# A helical minibinder against a Herminiimonas phage tail protein

The starting design is a 66-residue minibinder that lays its second and third helices, and the loop between them, across strands and loops of a phage tail protein from Herminiimonas.

Target sequence, possibly a single domain of the protein: MKCIDVFQADYKGFLLFQTVANELALAPGVFNRPYLSYDERPHEAPPGMVNRRNLPINDAWVLVEDHRDDVLYYVVAPATEEKPAVIAQYHLDQLVEVDGVQVSYDGGGPIPYWLTDVAPVPAPAPAPEQLT

Starting binder sequence: SRREEIKRIMDELFDNVMRHPEKFSPDNQKLLYNMYQIFQNALENGASEKALERILRMFRELVEQQ

The predicted pose of the binder on its target:
Amino acid sequence: MKCIDVFQADYKGFLLFQTVANELALAPGVFNRPYLSYDERPHEAPPGMVNRRNLPINDAWVLVEDHRDDVLYYVVAPATEEKPAVIAQYHLDQLVEVDGVQVSYDGGGPIPYWLTDVAPVPAPAPAPEQLT
Amino acid sequence: SRREEIKRIMDELFDNVMRHPEKFSPDNQKLLYNMYQIFQNALENGASEKALERILRMFRELVEQQ
């Protein structure tokens, strides 16, 4: 049975794994391609990079920075004279408002300016008062 | 094993989608069904635990964004 190597992407275009497409028995030269799979071979990806389909065009694999496993943070409320900034962990695809615009990041490509990988310094806990 | 745990979670999530079709638009049902098929194919082709985890995470996020 004839088959070809195909490369499975997810719905955001990130490369997942290699699989095969089998030739259809009643249609020689026609292959049963899985949904979102491509016969184009991905690039060799150096560490920190991942292949991604160039959506919406979808005619090539492109190497992009892979930050999907990074722990990222965003500003919930800016610092004031009385309070430090409120910073929270960012979860991929979370909608946040930056300069009046709703934005999100899916972990592919350069880290946007409104995210940081620097963890906030925990505020010192008030020490309990200990009397002898 | 970790692979068995990922499969159990994925199967349970998909079963819940199929039991509650009214919670999802027809287009989202198609997308969720297609993602589940990608997961099954990943298992059959011995894809890494990382690949399985990424499919599971994406599936879970699609369910929660409804």
């Amino acid at each position: 049975m004839k088959c070809i190597d195909v490369f499975q992407a997810d719905y955001k275009g990130f490369l997942l794994f290699q699989t095969v497409a089998n030739e259809l028995a009643l249609a020689p030269g026609v292959f049963n391609r899985p949904y979102l799979s491509y016969d184009e071979r991905p690039h060799e990806a150096p560490p920190g990079m991942v292949n991604r389909r160039n959506l919406p065009i979808n005619d090539a694999w492109v190497l992009v920075e892979d930050h999907r496993d990074d722990v990222l943070y965003y500003v919930v409320a800016p610092a004031t004279e009385e309070k430090p900034a409120v910073i929270a962990q960012y979860h991929l695809d979370q909608l946040v408002e930056v300069d009046g615009v709703q934005v999100s990041y899916d972990g592919g490509g350069p880290i946007p300016y409104w995210l940081t990988d620097v963890a906030p310094v925990p505020a010192p806990a008030p020490a309990p008062e200990q009397l002898t | 094993s970790r692979r068995e745990e990922i499969k159990r979670i994925m199967d349970e999530l998909f079963d819940n989608v199929m039991r509650h079709p009214e919670k999802f638009s027809p287009d989202n049902q198609k997308l969720l069904y297609n993602m589940y098929q990608i997961f099954q194919n990943a298992l059959e082709n011995g894809a890494s635990e990382k690949a399985l985890e990424r499919i599971l995470r994406m599936f879970r996020e699609l369910v929660e964004q409804q």

All structures and binding outcomes described here are computed predictions, not measurements.

Binder Ile38, Ala42 and Ala47 gather around target Phe17, while binder Asn41 and Asn45 hydrogen-bond to target Thr19. On binder helix 3, Ile55 rests against target Leu16, and Lys50 and Arg54 form salt bridges with target Asp69. Every mutation is made in the binder, and each variant is built on and compared with the best design so far.

## Helix 2 and helix 3 contacts

The first variant changes Asn34 to Met and Ile38 to His in helix 2, where Asn34 lies against target Tyr35 and Ile38 against target Gln8 and Phe17. Predicted binding is severely impaired. The binder cannot be placed reliably, so its new contacts are unknown. A polar histidine may suit target Phe17 less well than isoleucine, but either mutation could be responsible.

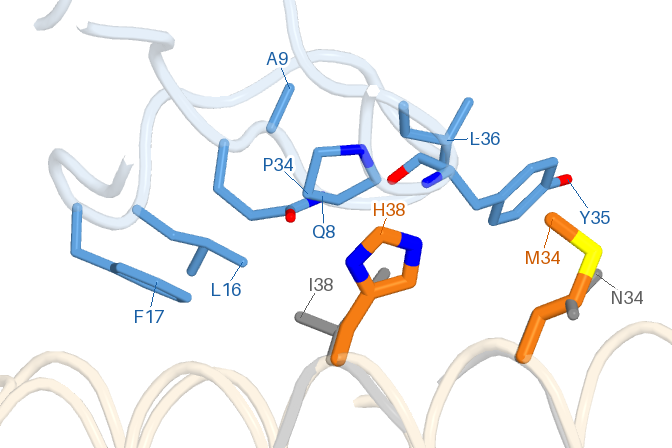
Asn34 to Met and Ile38 to His, overlaid on the earlier pose near target Gln8, Phe17 and Tyr35, with old side chains gray, new ones orange and target residues blue. Throughout, dashed lines are the polar contacts of just the one model drawn; only those that persist from model to model count as bonds in the text.

Arg54 to Glu reverses a helix 3 charge that pairs with target Asp69 while lying against the like-charged target Arg68. This counts as a heavy loss for predicted binding. No dependable binding arrangement emerges. Losing the salt bridge and facing target Asp69 with another acid probably outweighs any attraction to target Arg68.

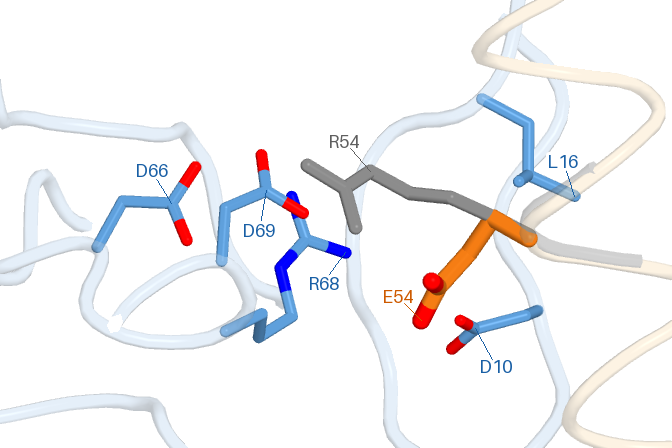
Arg54 to Glu, overlaid on the earlier pose near target Asp66, Arg68 and Asp69.

## Around target Leu16, Phe17 and Thr19

Ala51 to Asp alters a helix 3 residue that only grazes target Leu16. With this mutation, binding is expected to weaken greatly. Asp51 presses against that leucine and binder Asn45 reaches target Phe17, but binder Ile38 and Ala47 leave the ring, and binder Asn41 loses its hydrogen bond to target Thr19. The likely cost is stripping water from a carboxylate beside a hydrophobic surface.

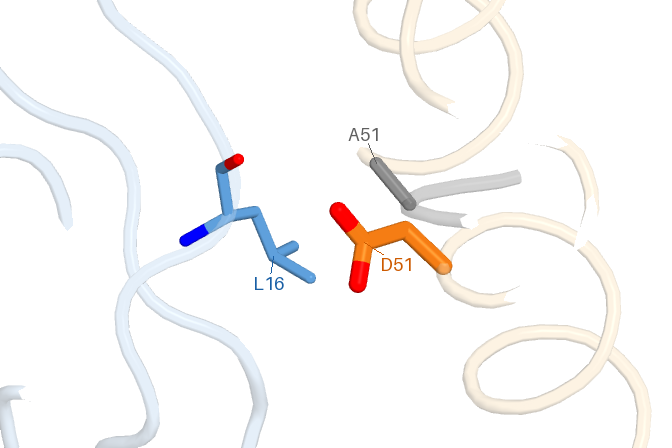
Ala51 to Asp beside target Leu16.

The next variant combines Ala47 to Glu, in the loop over target Phe17, with Lys50 to Phe, at a helix 3 salt bridge to target Asp69. Predicted affinity is sharply down. Glu47 still meets the ring, but Phe50 hardly reaches the aspartate, and binder Asn41 and Asn45 both lose interactions with target Thr19. The missing charge pair and the acid beside an aromatic face may both contribute.

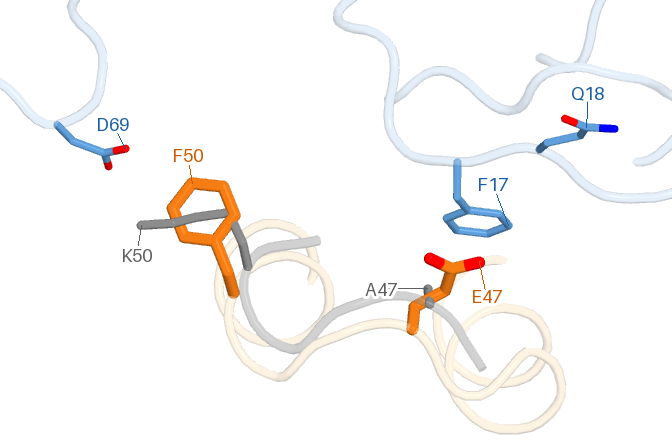
Ala47 to Glu and Lys50 to Phe, with target Phe17, Gln18 and Asp69.

Ala42 to Ile in helix 2 and Ala47 to Met in the loop enlarge residues that sit against target Phe17. Modelled binding is badly impaired, and the binder's placement becomes uncertain. Both new side chains are hydrophobic, which suggests a shortage of room around the ring.

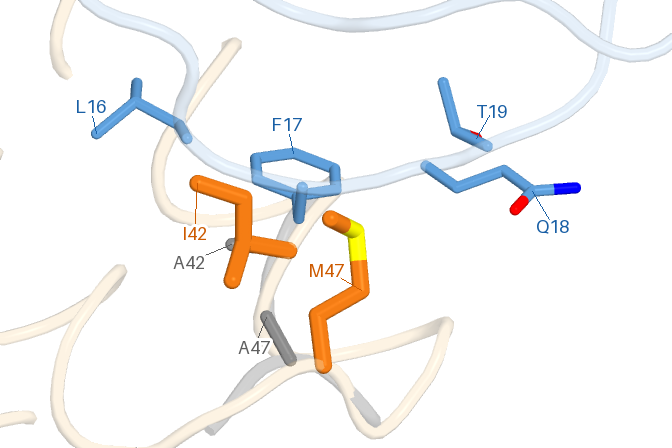
Ala42 to Ile and Ala47 to Met, overlaid on the earlier pose along target Leu16 through Thr19.

Asn45 to Val replaces a helix 2 hydrogen-bond partner of target Thr19, and Ala51 to Thr enlarges the residue skimming target Leu16. The pair is a gain for predicted binding and is carried forward. Val45 contacts target Phe17 and Thr19, and Thr51 settles against target Leu16, although binder Asn41 loses its hydrogen bond and binder Ala47 eases off the ring. Compact, uncharged, branched side chains appear to fit this strand, but their separate contributions are unknown.

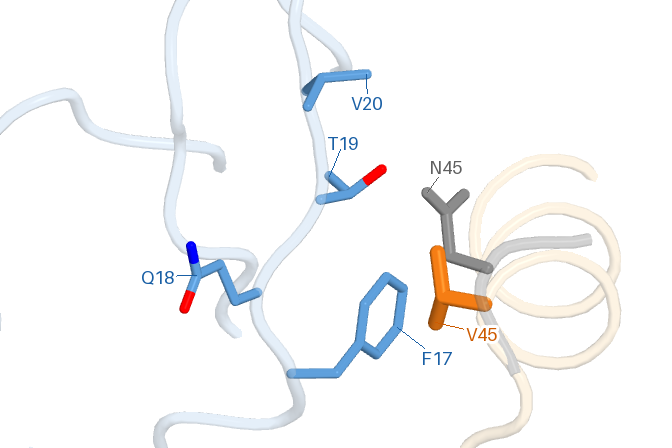
Asn45 to Val, with target Phe17 through Val20.

Ala47 to Glu is now made alone, in a design where the alanine only brushes target Phe17. Binding is predicted to weaken greatly. Glu47 makes fuller contact with the ring, while binder Val45 separates from target Thr19. A larger, charged loop residue probably disturbs the neighbouring packing.

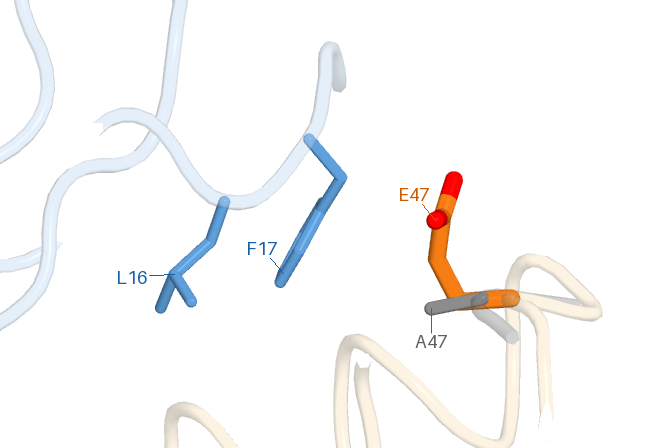
Ala47 to Glu beside target Leu16 and Phe17.

## The target loops and their borders

Leu31 to Lys changes a helix 2 residue that touches target Tyr35 in the best design so far. Predicted affinity is up, and the mutation is kept. Lys31 lies against target Tyr11 instead. Its long aliphatic stem can plausibly cover the ring while its charged tip stays in water.

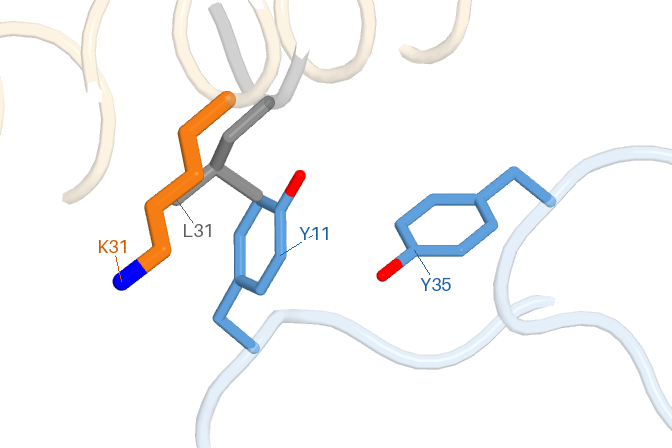
Leu31 to Lys, with target Tyr11 and Tyr35.

Lys50 to Ile and Arg54 to Tyr replace the helix 3 residues that pair with target Asp69. Computed binding is strongly impaired. Ile50 has no lasting contact, whereas Tyr54 hydrogen-bonds to target Asp10 and Arg68 and touches target Leu16. Binder Thr51 leaves that leucine, and binder Arg57 loses its links to target Leu92 and Asp93. The new hydrogen bonds apparently cannot make up for the lost salt bridges and packing.

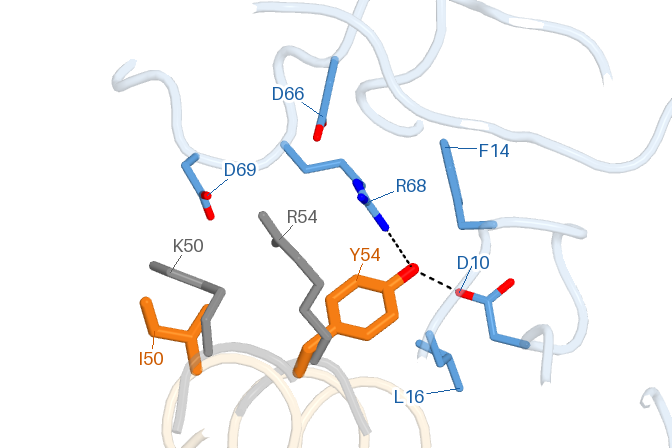
Lys50 to Ile and Arg54 to Tyr, with target Asp10, Leu16, Arg68 and Asp69.

Glu61 to Lys reverses a helix 3 charge that pairs with target Lys12 but sits near target Asp93. The mutation is roughly neutral for predicted binding and is not kept. Lys61 forms a salt bridge with target Asp93, while binder Arg57 loses its own. The exchange of partners seems to bring little net benefit.

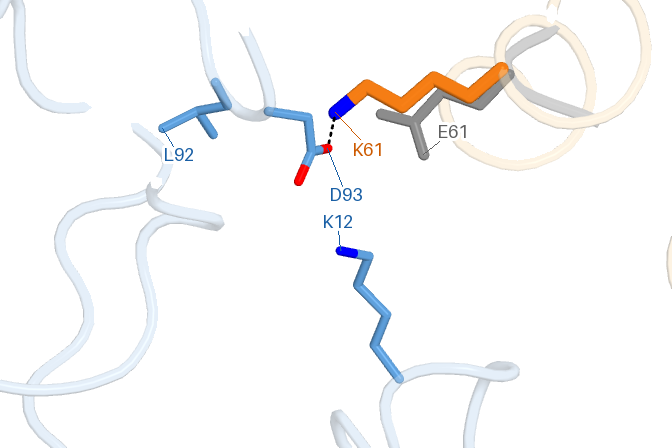
Glu61 to Lys, with target Lys12, Leu92 and Asp93.

Ala47 to Val enlarges the loop residue at the edge of target Phe17, and Lys50 to Trp replaces a charged partner of target Asp69. With both applied, binding is expected to weaken. Val47 meets the ring and Trp50 hydrogen-bonds to the aspartate. Binder Asn41 regains target Thr19 and binder Arg57 pairs with target Asp69, but binder Val45 and Thr51 lose their packing along the strand. That packing may matter more than the added polar contacts.

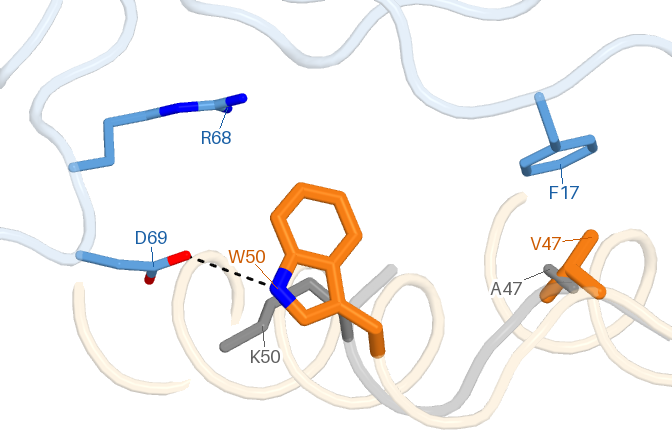
Ala47 to Val and Lys50 to Trp, with target Phe17, Arg68 and Asp69.

Met58 to Glu and Glu61 to Leu shift an acid by one turn of helix 3. Met58 rests on target Asp10, Tyr11 and Lys12, while Glu61 pairs with that lysine near target Asp93. Predicted affinity rises, and both mutations are carried forward. Glu58 lies along target Lys12 and takes over the salt bridge, Leu61 scarcely reaches target Asp93, and binder Asn34 gains contact with target Tyr11. Position 58 may offer a better approach to the lysine, although its acid is also near target Asp93 and neither mutation is tested alone.

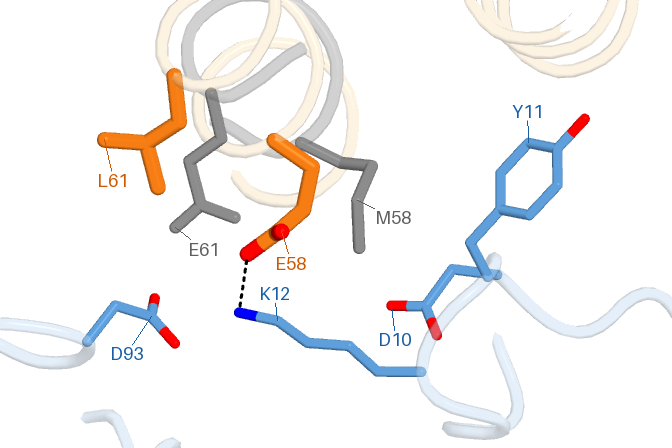
Met58 to Glu and Glu61 to Leu, with target Asp10, Tyr11, Lys12 and Asp93.

## Helix 3 and its junction with helix 2

Thr51 to Met replaces a residue that now both touches target Leu16 and hydrogen-bonds to its backbone. Predicted binding is impaired. Met51 keeps the side-chain contact without the hydrogen bond, and binder Ala47, which had returned to target Phe17, loses that contact. The site probably favors threonine for its small size and its uncharged hydroxyl.

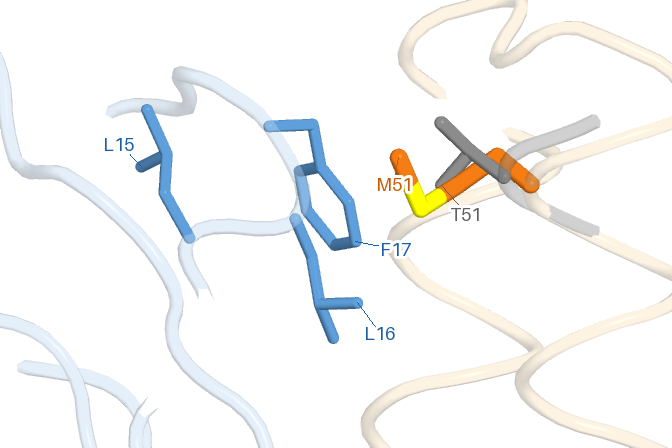
Thr51 to Met, with target Leu15, Leu16 and Phe17.

Lys50 to Thr is combined with Arg57 to Pro. Lys50 pairs with target Asp69, while Arg57 pairs with target Asp93 and hydrogen-bonds to the backbone of target Leu92. The variant is a loss for predicted binding. Neither new residue holds a steady contact, and binder Glu58 no longer lies along target Lys12. The missing salt bridges are a likely cause, and proline may also distort helix 3.

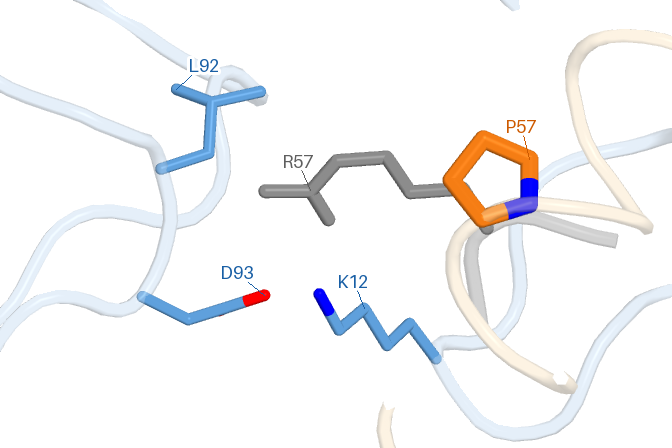
Arg57 to Pro, with target Lys12, Leu92 and Asp93.

Ala47 to Leu and Lys50 to Gln alter the loop contact with target Phe17 and a salt bridge to target Asp69. Binding is expected to weaken markedly. Leu47 reaches target Leu16 and Phe17, and Gln50 hydrogen-bonds to the aspartate. However, binder Ile38 leaves target Phe17, binder Val45 leaves target Thr19, and binder Thr51 loses its hydrogen bond to the target backbone. Leucine may wedge the surfaces apart, and a neutral amide may be a poor substitute for lysine's charge.

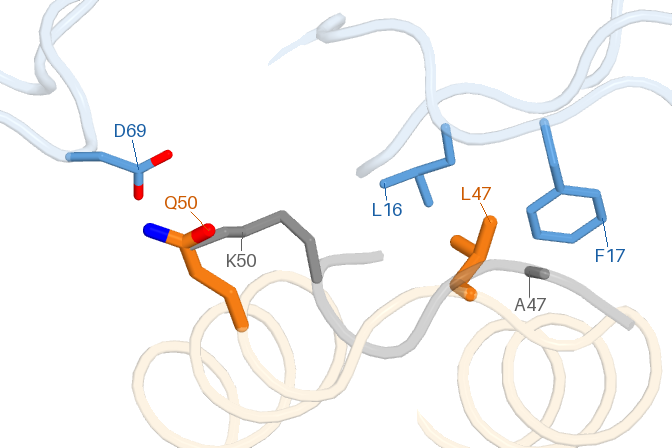
Ala47 to Leu and Lys50 to Gln, with target Leu16, Phe17 and Asp69.

Ala42 to Ile adds bulk where helix 2 meets target Phe17, while Lys50 to Arg keeps a positive charge at the position paired with target Asp69. Computed affinity falls steeply, and no reliable placement is found. Both variants containing Ile42 behave this way, which suggests crowding at the ring, although an effect of Arg50 cannot be excluded.

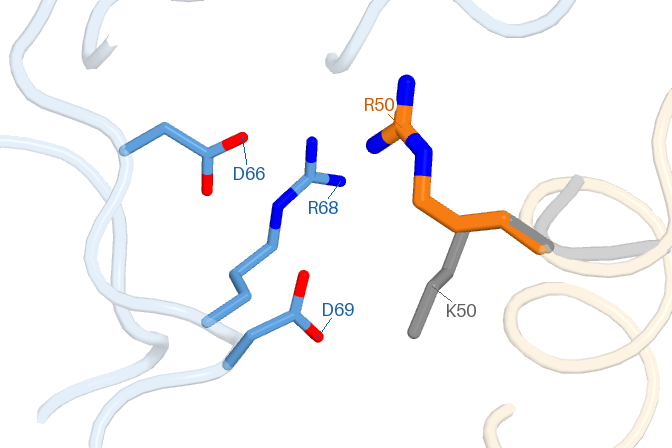
Lys50 to Arg, overlaid on the earlier pose near target Asp66, Arg68 and Asp69.

## The whole interface

The best design overall carries Leu31 to Lys, Asn45 to Val, Ala51 to Thr, Met58 to Glu and Glu61 to Leu. It is predicted to bind far better than the starting design, and its interface is modelled with confidence.

Final binder sequence: SRREEIKRIMDELFDNVMRHPEKFSPDNQKKLYNMYQIFQNALEVGASEKTLERILREFRLLVEQQ

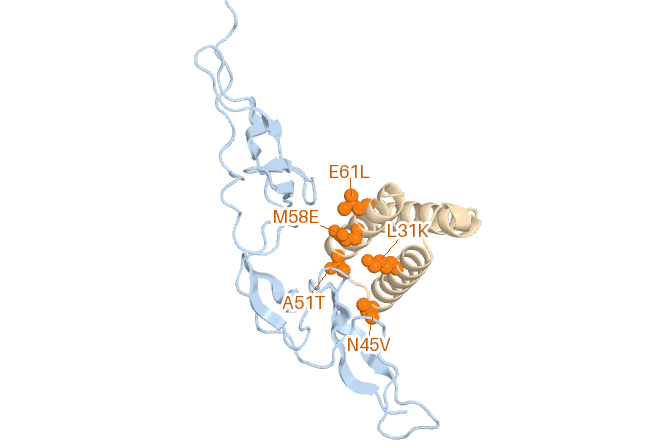
The final complex, with the target pale blue, the binder pale orange and side chains that differ from the start as orange spheres.

The predictions favor a close, uncharged fit over target Leu16, Phe17 and Thr19. On the binder, this means alanines at 42 and 47, branched hydrophobic residues at 38, 45 and 55, and a threonine at 51 that can also hydrogen-bond to the target backbone. Nearby, target Tyr11 is covered by binder Lys31, Asn34 and Met35, with lysine preferred to leucine at 31.

Along helix 3, the predictions favor complementary charges: binder Lys50 and Arg54 for target Asp69, binder Arg57 for target Asp93, and binder Glu58 for target Lys12. Binder position 61 appears more tolerant.

The changes to avoid in the binder are acids at 47, 51 or 54, a long side chain at 51, added bulk at 42 or 47, and loss of the positive charges on helix 3. The evidence for positions 38, 42, 45, 50, 57 and 58 comes from paired mutations and is less certain, and the roles of Met35 and Ile55 rest on modelled contacts alone. Around target Phe17, a larger side chain often gains contact of its own while its neighbours lose theirs, so the predictions favor preserving the fit of the whole patch.